Nanobody design against a clostridial DUF370 protein

The binder covers a mixed surface on a DUF370 domain-containing protein from Clostridia: a helical region where arginines sit among aliphatic side chains, some neighbouring strand residues, and a loop rich in acidic residues. The binder is a 125-residue nanobody, numbered sequentially along its chain rather than by an antibody scheme. All structures and binding outcomes here are computed predictions, not measurements.

Target sequence: MYLHIGRDMIVPQEEIVAIIDIDLSRKSDLTREFLQVAEVEGALQAVAKDEEPKSCIITTSKVYLSSISSATLLKRAESGKLNLF

Starting nanobody: DVQLVESGGGLVQPGGSLRLSCAASGRSVVTSAMGWFRQAPGKAREFVVAINVLGETYDAVSLEGRFTISRDNAKNTVYLQINSLRPEDTAVYYCASSRKILLNDYSDQGNYDYWGQGTLVTVSS

Predicted structure:
């Protein structure tokens, strides 16, 4: 049901649109512009205040920068889905 | 309180190199946009380089890549490496930080909310 994305922040998994590696934002002008729009609209949030971001979690309402890798977050999300059985 | 403290300025010979430091407190250098500006005597403050939260760097094209920004999270410090120094690089160099995570224009000093006191770099002629 929830995905823990760092510190005390959890996100309902059903609201998650994408989890991407932060390096994609450096390789894609479209991703960079998307993040800039999110910042202007007040929807971009860094989860950790003093740790370098490694992943970007896109949800229906907000975009989060997390210091947890996209690989780790994807494993957490997939483990939760498998446990539904 | 946010504080930015520049250091490392001094007198250098043309063609030399210098590394400036900006020690930050009250904000993290890896979760804030950080920039370097400079002001030569009698001139307006101008953009040098910046680094954003994503690790992307932006530099003034006129400086021909001689200026490189980097960060050290363990020391909460930003560096400016200046190579191939020229007499026209003589200026007070300022470190700056923004409250925003990403900026539309990193060269616009109006987008930066916190500023250090500056450190003087003098390149002998």

Mutations are always in the nanobody. Each trial is built on, and compared with, the best design so far, called the template.

Trial 1. S28G/I101R changes S28 in CDR1, which rests against target D50, and I101 in CDR3, which contacts target L44 and Q45 and hydrogen-bonds through its backbone to E39. This form is predicted to perform far worse than the template. No reliable pose emerges. Extra flexibility from glycine or a long, charged side chain beside target L44 could each be responsible.

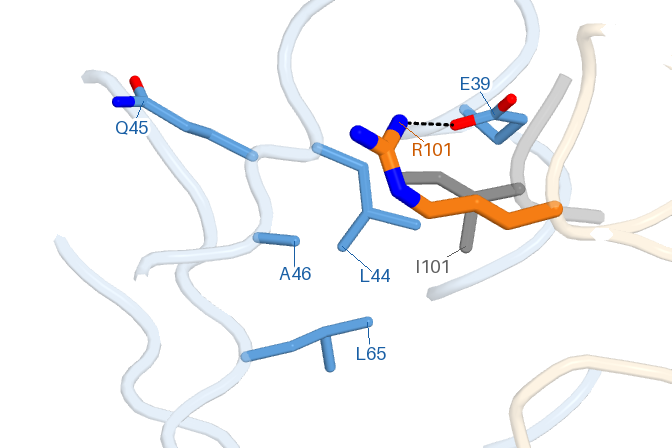
I101R near target E39, L44 and Q45, with the old side chain gray, the new one orange and target residues blue. The close-ups each come from a single predicted structure, whose polar contacts are dashed; the discussion ignores those that don't recur across predictions.

Trial 2. S28L/L103Y replaces the serine beside target D50 and a CDR3 leucine that hydrogen-bonds to the backbone of target Q36 or, more cautiously, links to that residue through a main-chain group. The pair sharply reduces predicted affinity. The placement of the binder becomes uncertain, so contacts cannot explain the result, though leucine is a poor chemical partner for aspartate.

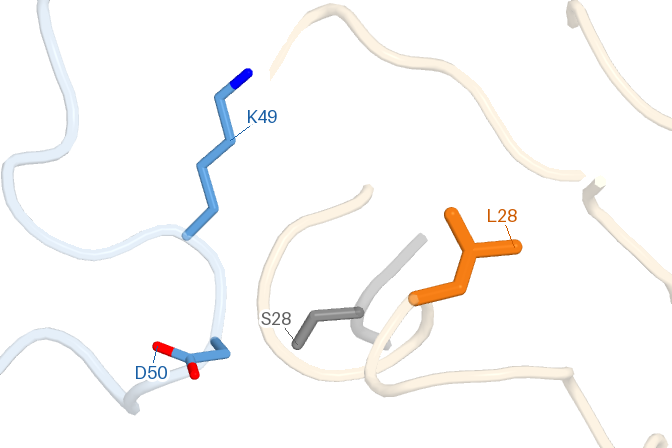
S28L beside target K49 and D50.

Trial 3. V30K/E56Y alters CDR1 V30, which lies against target E51 and E52, and CDR2 E56, which contacts target R26 and forms a salt bridge with R32. Once both are made, the modelled interaction is badly undermined. There is no dependable pose. Lysine might seem suited to the acidic loop, but any benefit fails to show in a pair that also removes a salt bridge.

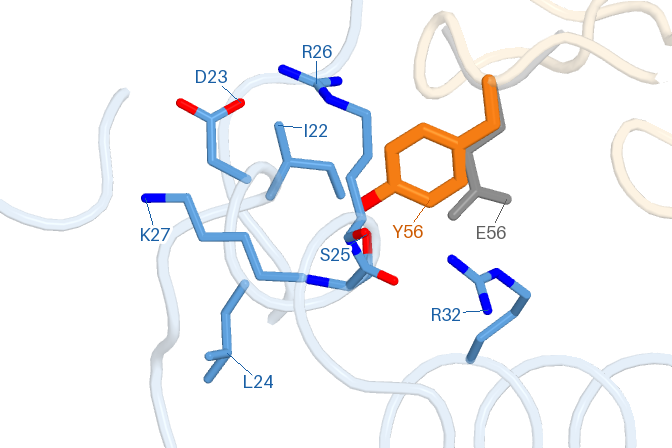
E56Y near target R26 and R32, with the variant laid onto the earlier design's pose.

Trial 4. V30I/L54I enlarges the valine on the target's acidic loop and reshapes CDR2 L54, which nestles against target I22 and L35 with a backbone hydrogen bond to R26. The predicted performance is far below the template's. The complex is not placed with confidence. Both changes are conservative, suggesting that at least one site is sensitive to shape.

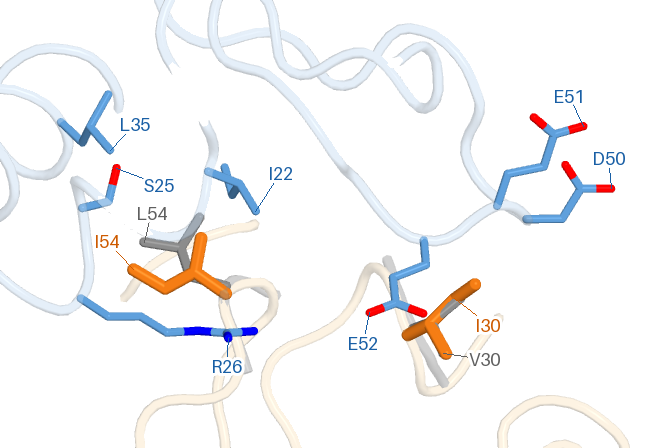
L54I and V30I with target I22, R26, L35, E51 and E52.

Trial 5. V53F/L102Q changes CDR2 V53, which touches target P53, and CDR3 L102, which lies across target L35, Q36, E39 and L44. These substitutions greatly reduce computed affinity. No trustworthy pose results. The ring may crowd the proline, or glutamine may be too polar for the target's leucines.

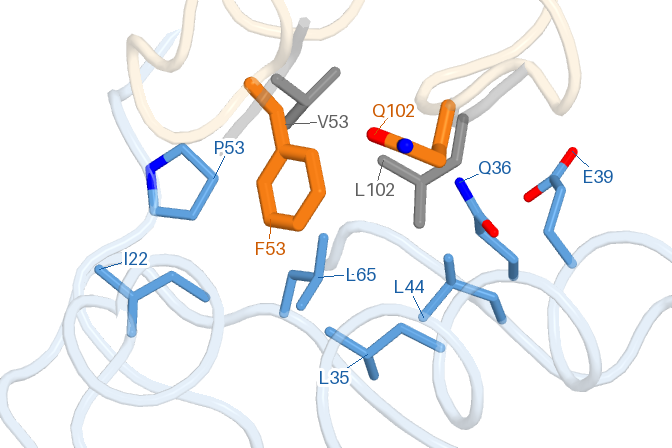
L102Q and V53F near target L35, L44 and P53, with the variant laid onto the earlier design's pose.

Trial 6. L54F/I101P replaces the leucine against target I22 and L35 and the isoleucine whose backbone bonds to target E39. The predicted interaction is severely weakened, and the binding mode is unresolved. Proline has no backbone NH to donate and phenylalanine needs more room than leucine, so either could be the cause.

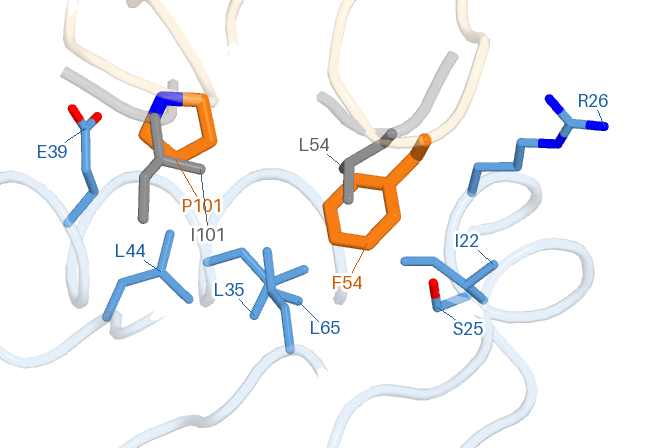
L54F and I101P with target I22, L35, E39 and L44.

Trial 7. G55D/E56R changes CDR2 G55, which only grazes target R26, and the glutamate paired with target R32. This form is predicted to do far worse than the template. Without a credible pose, repulsion between the new arginine and the target's R26 and R32 is only a plausible guess.

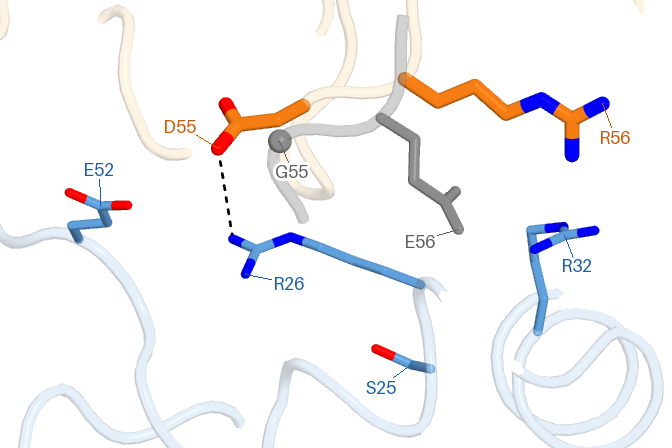
E56R and G55D near target R26, R32 and E52.

Trial 8. T31S/L54M trims CDR1 T31, which rests on target K49 and hydrogen-bonds to its backbone, and replaces the leucine beside target I22 and L35. The pair reduces predicted affinity, plainly though not drastically. The pose is uncertain. Serine lacks threonine's methyl and methionine is more flexible than leucine, so either may loosen the fit.

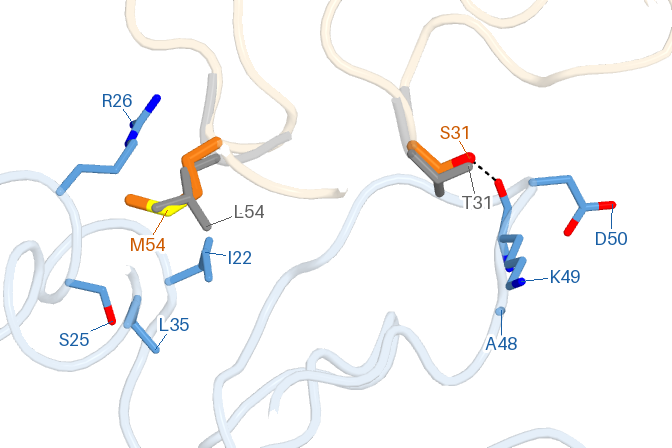
L54M and T31S with target I22, L35 and K49.

Trial 9. V30T/E56D makes the valine against target E51 and E52 polar and shortens the glutamate that reaches target R32. The modelled interaction is heavily undermined. No pose can be trusted, but the result suggests that preserving size at one site and charge at the other is not enough.

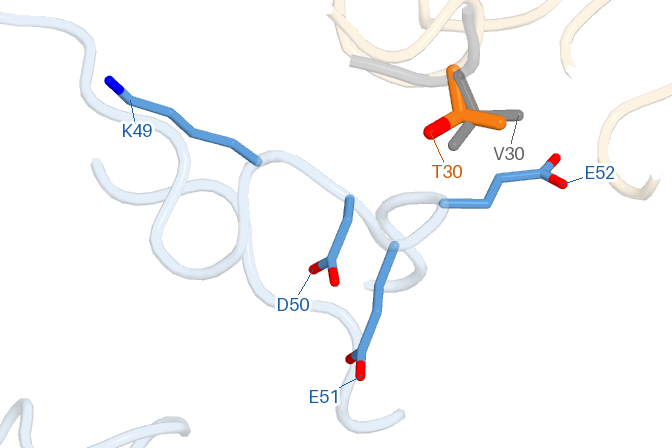
V30T beside target D50, E51 and E52.

Trial 10. L102D/N104R puts charges in place of the leucine across target L35 and L44 and of CDR3 N104, which just brushes target Q36. Predicted binding is far poorer than the template's. The binder finds no definite position. Aspartate would face both hydrophobic residues and target E39, a likely mismatch, although the arginine may contribute.

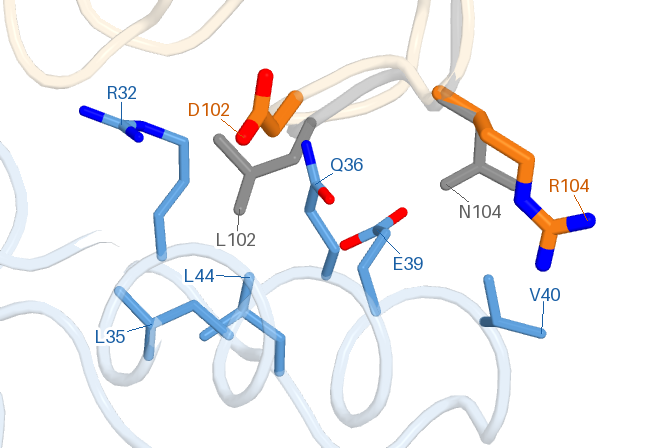
L102D and N104R near target L35, Q36, E39 and L44, with the variant laid onto the earlier design's pose.

Trial 11. I101H replaces the isoleucine that contacts target L44 and Q45 and bonds through its backbone to E39. The substitution greatly enhances predicted affinity, and this design becomes the template. H101 keeps the backbone bond and the L44 contact, leaves Q45, and now both leans on E39 and hydrogen-bonds to it through its side chain. Elsewhere, binder S28 bonds to the target K49 backbone, T31 reaches target A46, and V53 reaches target L65. A compact polar ring probably suits this boundary between an acid and a leucine, letting the other loops settle.

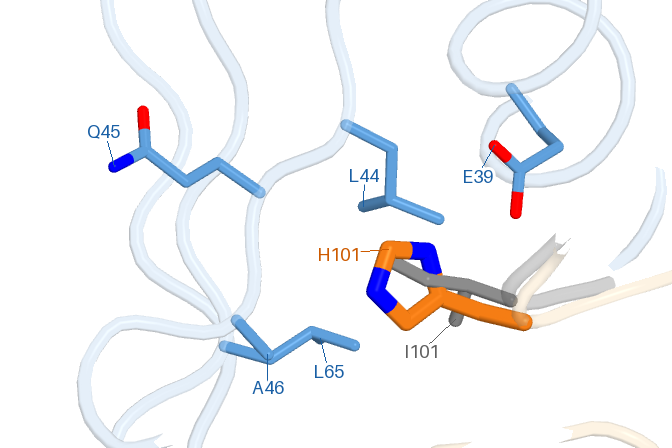
I101H with target E39, L44 and Q45.

Trial 12. E56Y alone replaces the glutamate that lies along target R26 and forms a salt bridge with R32. The predicted interaction is strongly undermined. Tyrosine still touches both arginines, but the salt bridge is gone, as is the side-chain bond from binder H101 to target E39. Here, ring contact apparently cannot make up for the lost charge pair.

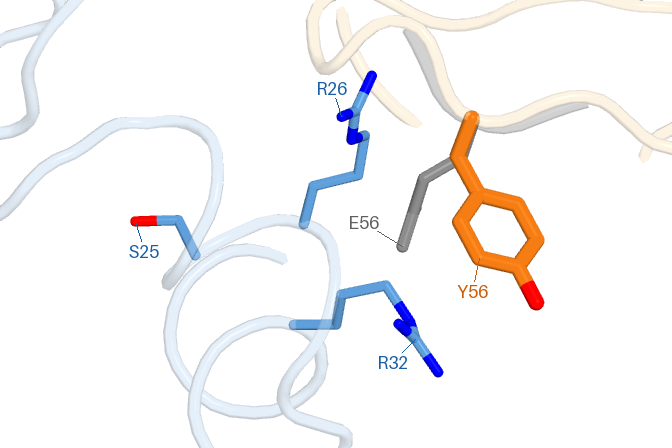
E56Y beside target R26 and R32.

Trial 13. G55R/E56Y pairs the same replacement of the salt-bridging glutamate with a change to the glycine that skims target R26. This form is predicted to perform better than the template and replaces it. R55 forms a salt bridge with target E52, while Y56 lies against R26 and R32 and hydrogen-bonds to R32. Comparison with trial 12 shows that R55 makes the difference when tyrosine is present, probably by supplying a new charge pair and helping to seat the ring. G55R alone is untested.

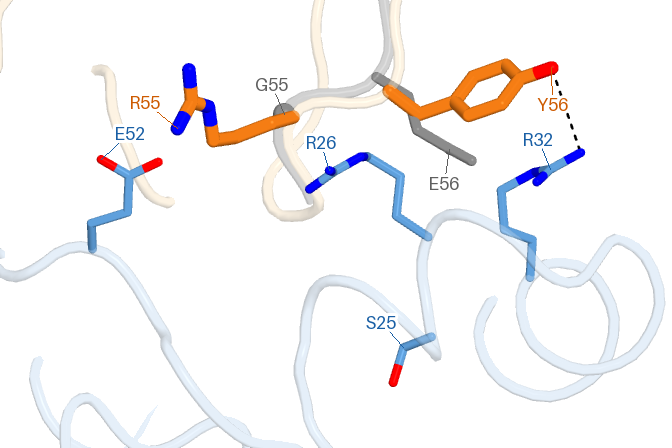
E56Y and G55R with target R26, R32 and E52.

Trial 14. T31S removes a methyl from the threonine that contacts target A46 and K49 and bonds to the K49 backbone. The substitution sharply reduces predicted affinity, leaving no reliable pose. Since serine keeps the hydroxyl, the methyl probably matters, either by filling space or by orienting the hydrogen bond.

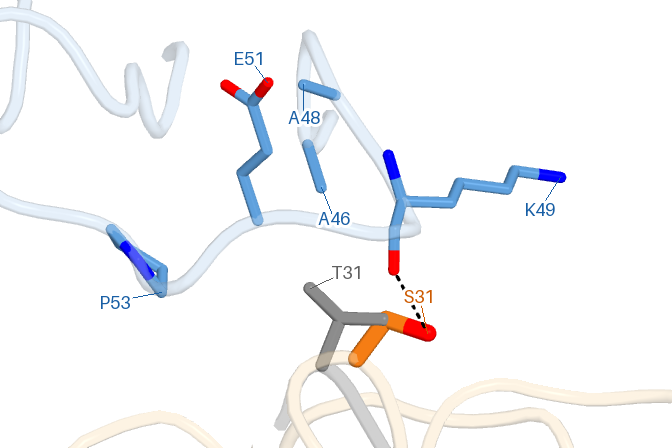
T31S near target A46, K49 and P53.

Trial 15. L54I/N104D changes the leucine against target I22, R26 and L35 and the asparagine at the fringe of target Q36. The modelled interaction is strengthened, and both mutations pass into the template. I54 keeps those contacts and the backbone bond to R26 and adds target R32. D104 remains peripheral, and binder L102 loses touch with target E39 and L44. Isoleucine's branching may fit better here, but neither mutation is isolated, and L54I fared poorly alongside V30I in the starting design.

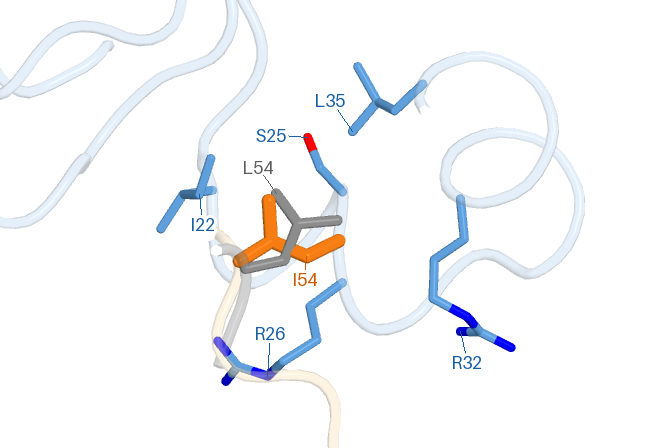
L54I among target I22, R26, R32 and L35.

Trial 16. T31H replaces the threonine that now sits among target A46, K49 and P53, bonded to the K49 backbone. This form is predicted to perform far worse than the template. H31 instead contacts target D50 and bonds to its backbone. Binder V30 loses target E51, V53 loses target P53, and framework N73 loses its bond to the D50 backbone. The ring seems too large for threonine's niche and shifts the binder along the loop.

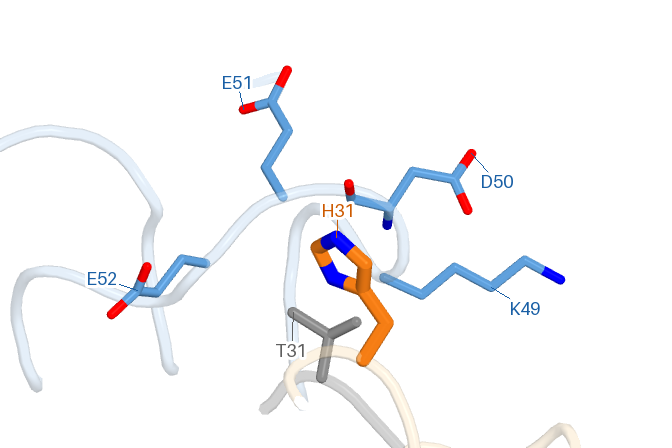
T31H near target K49 and D50, with the old binder laid onto the new pose.

Trial 17. V30Y puts an aromatic ring in place of the valine against target E51 and E52. The substitution greatly reduces computed affinity, and the pose is indeterminate. Crowding is possible, but the poor pairs containing isoleucine or threonine here hint at a narrower preference for valine itself.

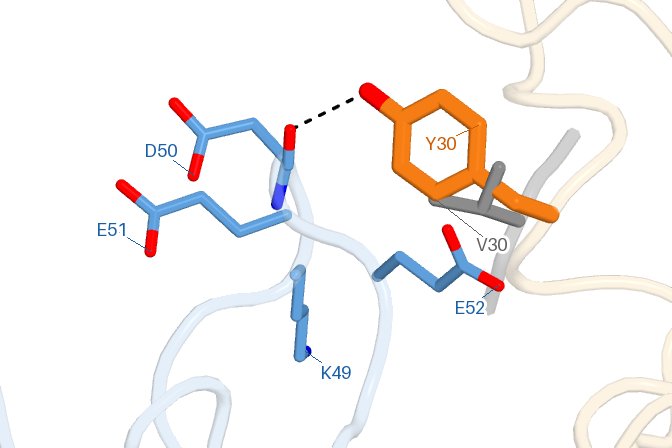
V30Y beside target D50, E51 and E52.

Trial 18. I54L/H101L places leucines where isoleucine touches target I22, R26, R32 and L35 and where histidine lies against target E39 and L44. The predicted interaction is badly undermined. L54 retains only I22 and L35, losing the backbone bond to R26. L101 keeps its backbone bond to E39 but rests on L44 and Q45, much as the original isoleucine did. Binder L102 regains target Q36 and L44, yet T31 loses A46, and Y56 loses its R26 contact and its bond to R32. The pair appears to undo earlier gains, with each mutation's share unknown.

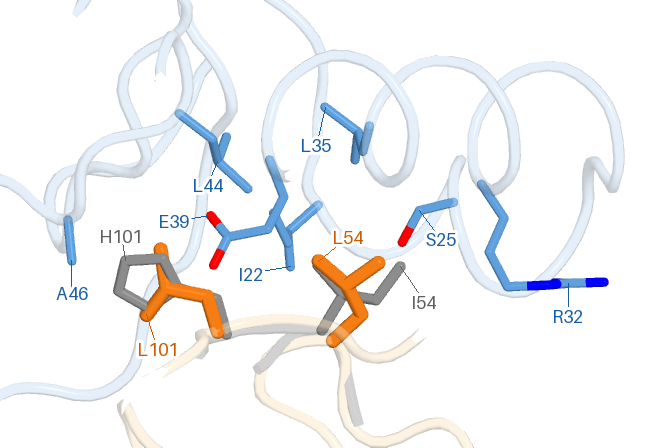
I54L and H101L with target I22, R32, L35, E39 and L44.

Trial 19. V30H/L102K replaces the valine against target E51 and E52 and the leucine resting on target L35. Predicted performance falls far below the template's. No convincing pose is available to explain it, but nearby target acids evidently do not ensure that basic side chains will fit.

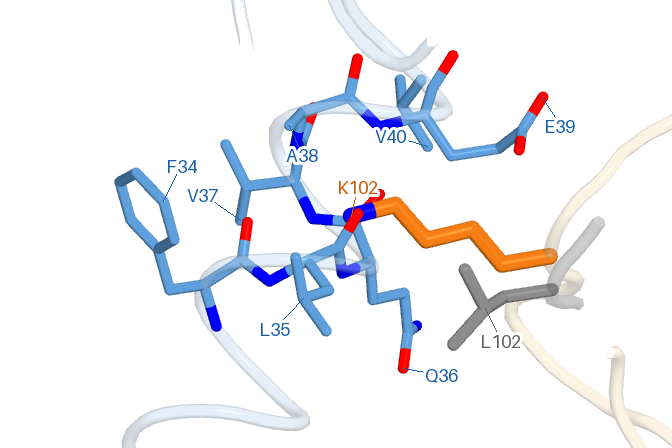
L102K near target L35, Q36 and E39, with the variant laid onto the earlier design's pose.

The best design overall comes from trial 15 and carries L54I/G55R/E56Y/I101H/N104D. It is predicted to bind far better than the starting nanobody, with a confidently modelled interface.

Final nanobody: DVQLVESGGGLVQPGGSLRLSCAASGRSVVTSAMGWFRQAPGKAREFVVAINVIRYTYDAVSLEGRFTISRDNAKNTVYLQINSLRPEDTAVYYCASSRKHLLDDYSDQGNYDYWGQGTLVTVSS

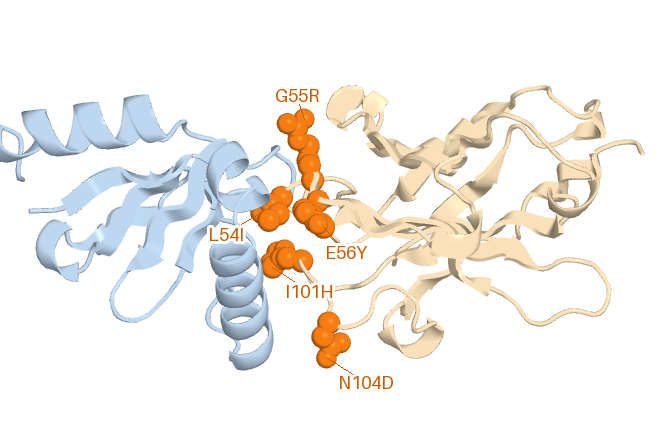
The whole final complex, with the target pale blue, the binder pale orange and side chains that differ from the start as orange spheres.

Along the target's K49 to P53 loop, the predictions favor small side chains and hydrogen bonds to the target backbone, made by binder S28, T31 and N73. Threonine at binder 31 is preferred to both a smaller and a larger residue. Every variant that replaces binder V30 or V53 fares poorly, though mostly in combination with other changes.

At the target's helical region, the predictions favor a branched aliphatic residue at binder 54 against I22 and L35, and tyrosine at 56 against R26 and R32 when accompanied by arginine at 55. In the final model, R55 forms salt bridges with target D23 and E52 despite lying near the like charge of R26, and framework R71 also pairs with E52. In CDR3, histidine at 101 is the clearest single gain. It rests on target E39 and L44 and keeps its backbone bond to E39, although its side-chain bond is absent from the final model. Binder K100 also touches E39, and L102 covers L35.

The predictions argue against bulky rings at binder 30 and 31 and against giving up the E56 salt bridge without compensation. Less firmly, because these changes come only in pairs, they also disfavor polar or charged residues at 102 and arginine, proline or leucine at 101.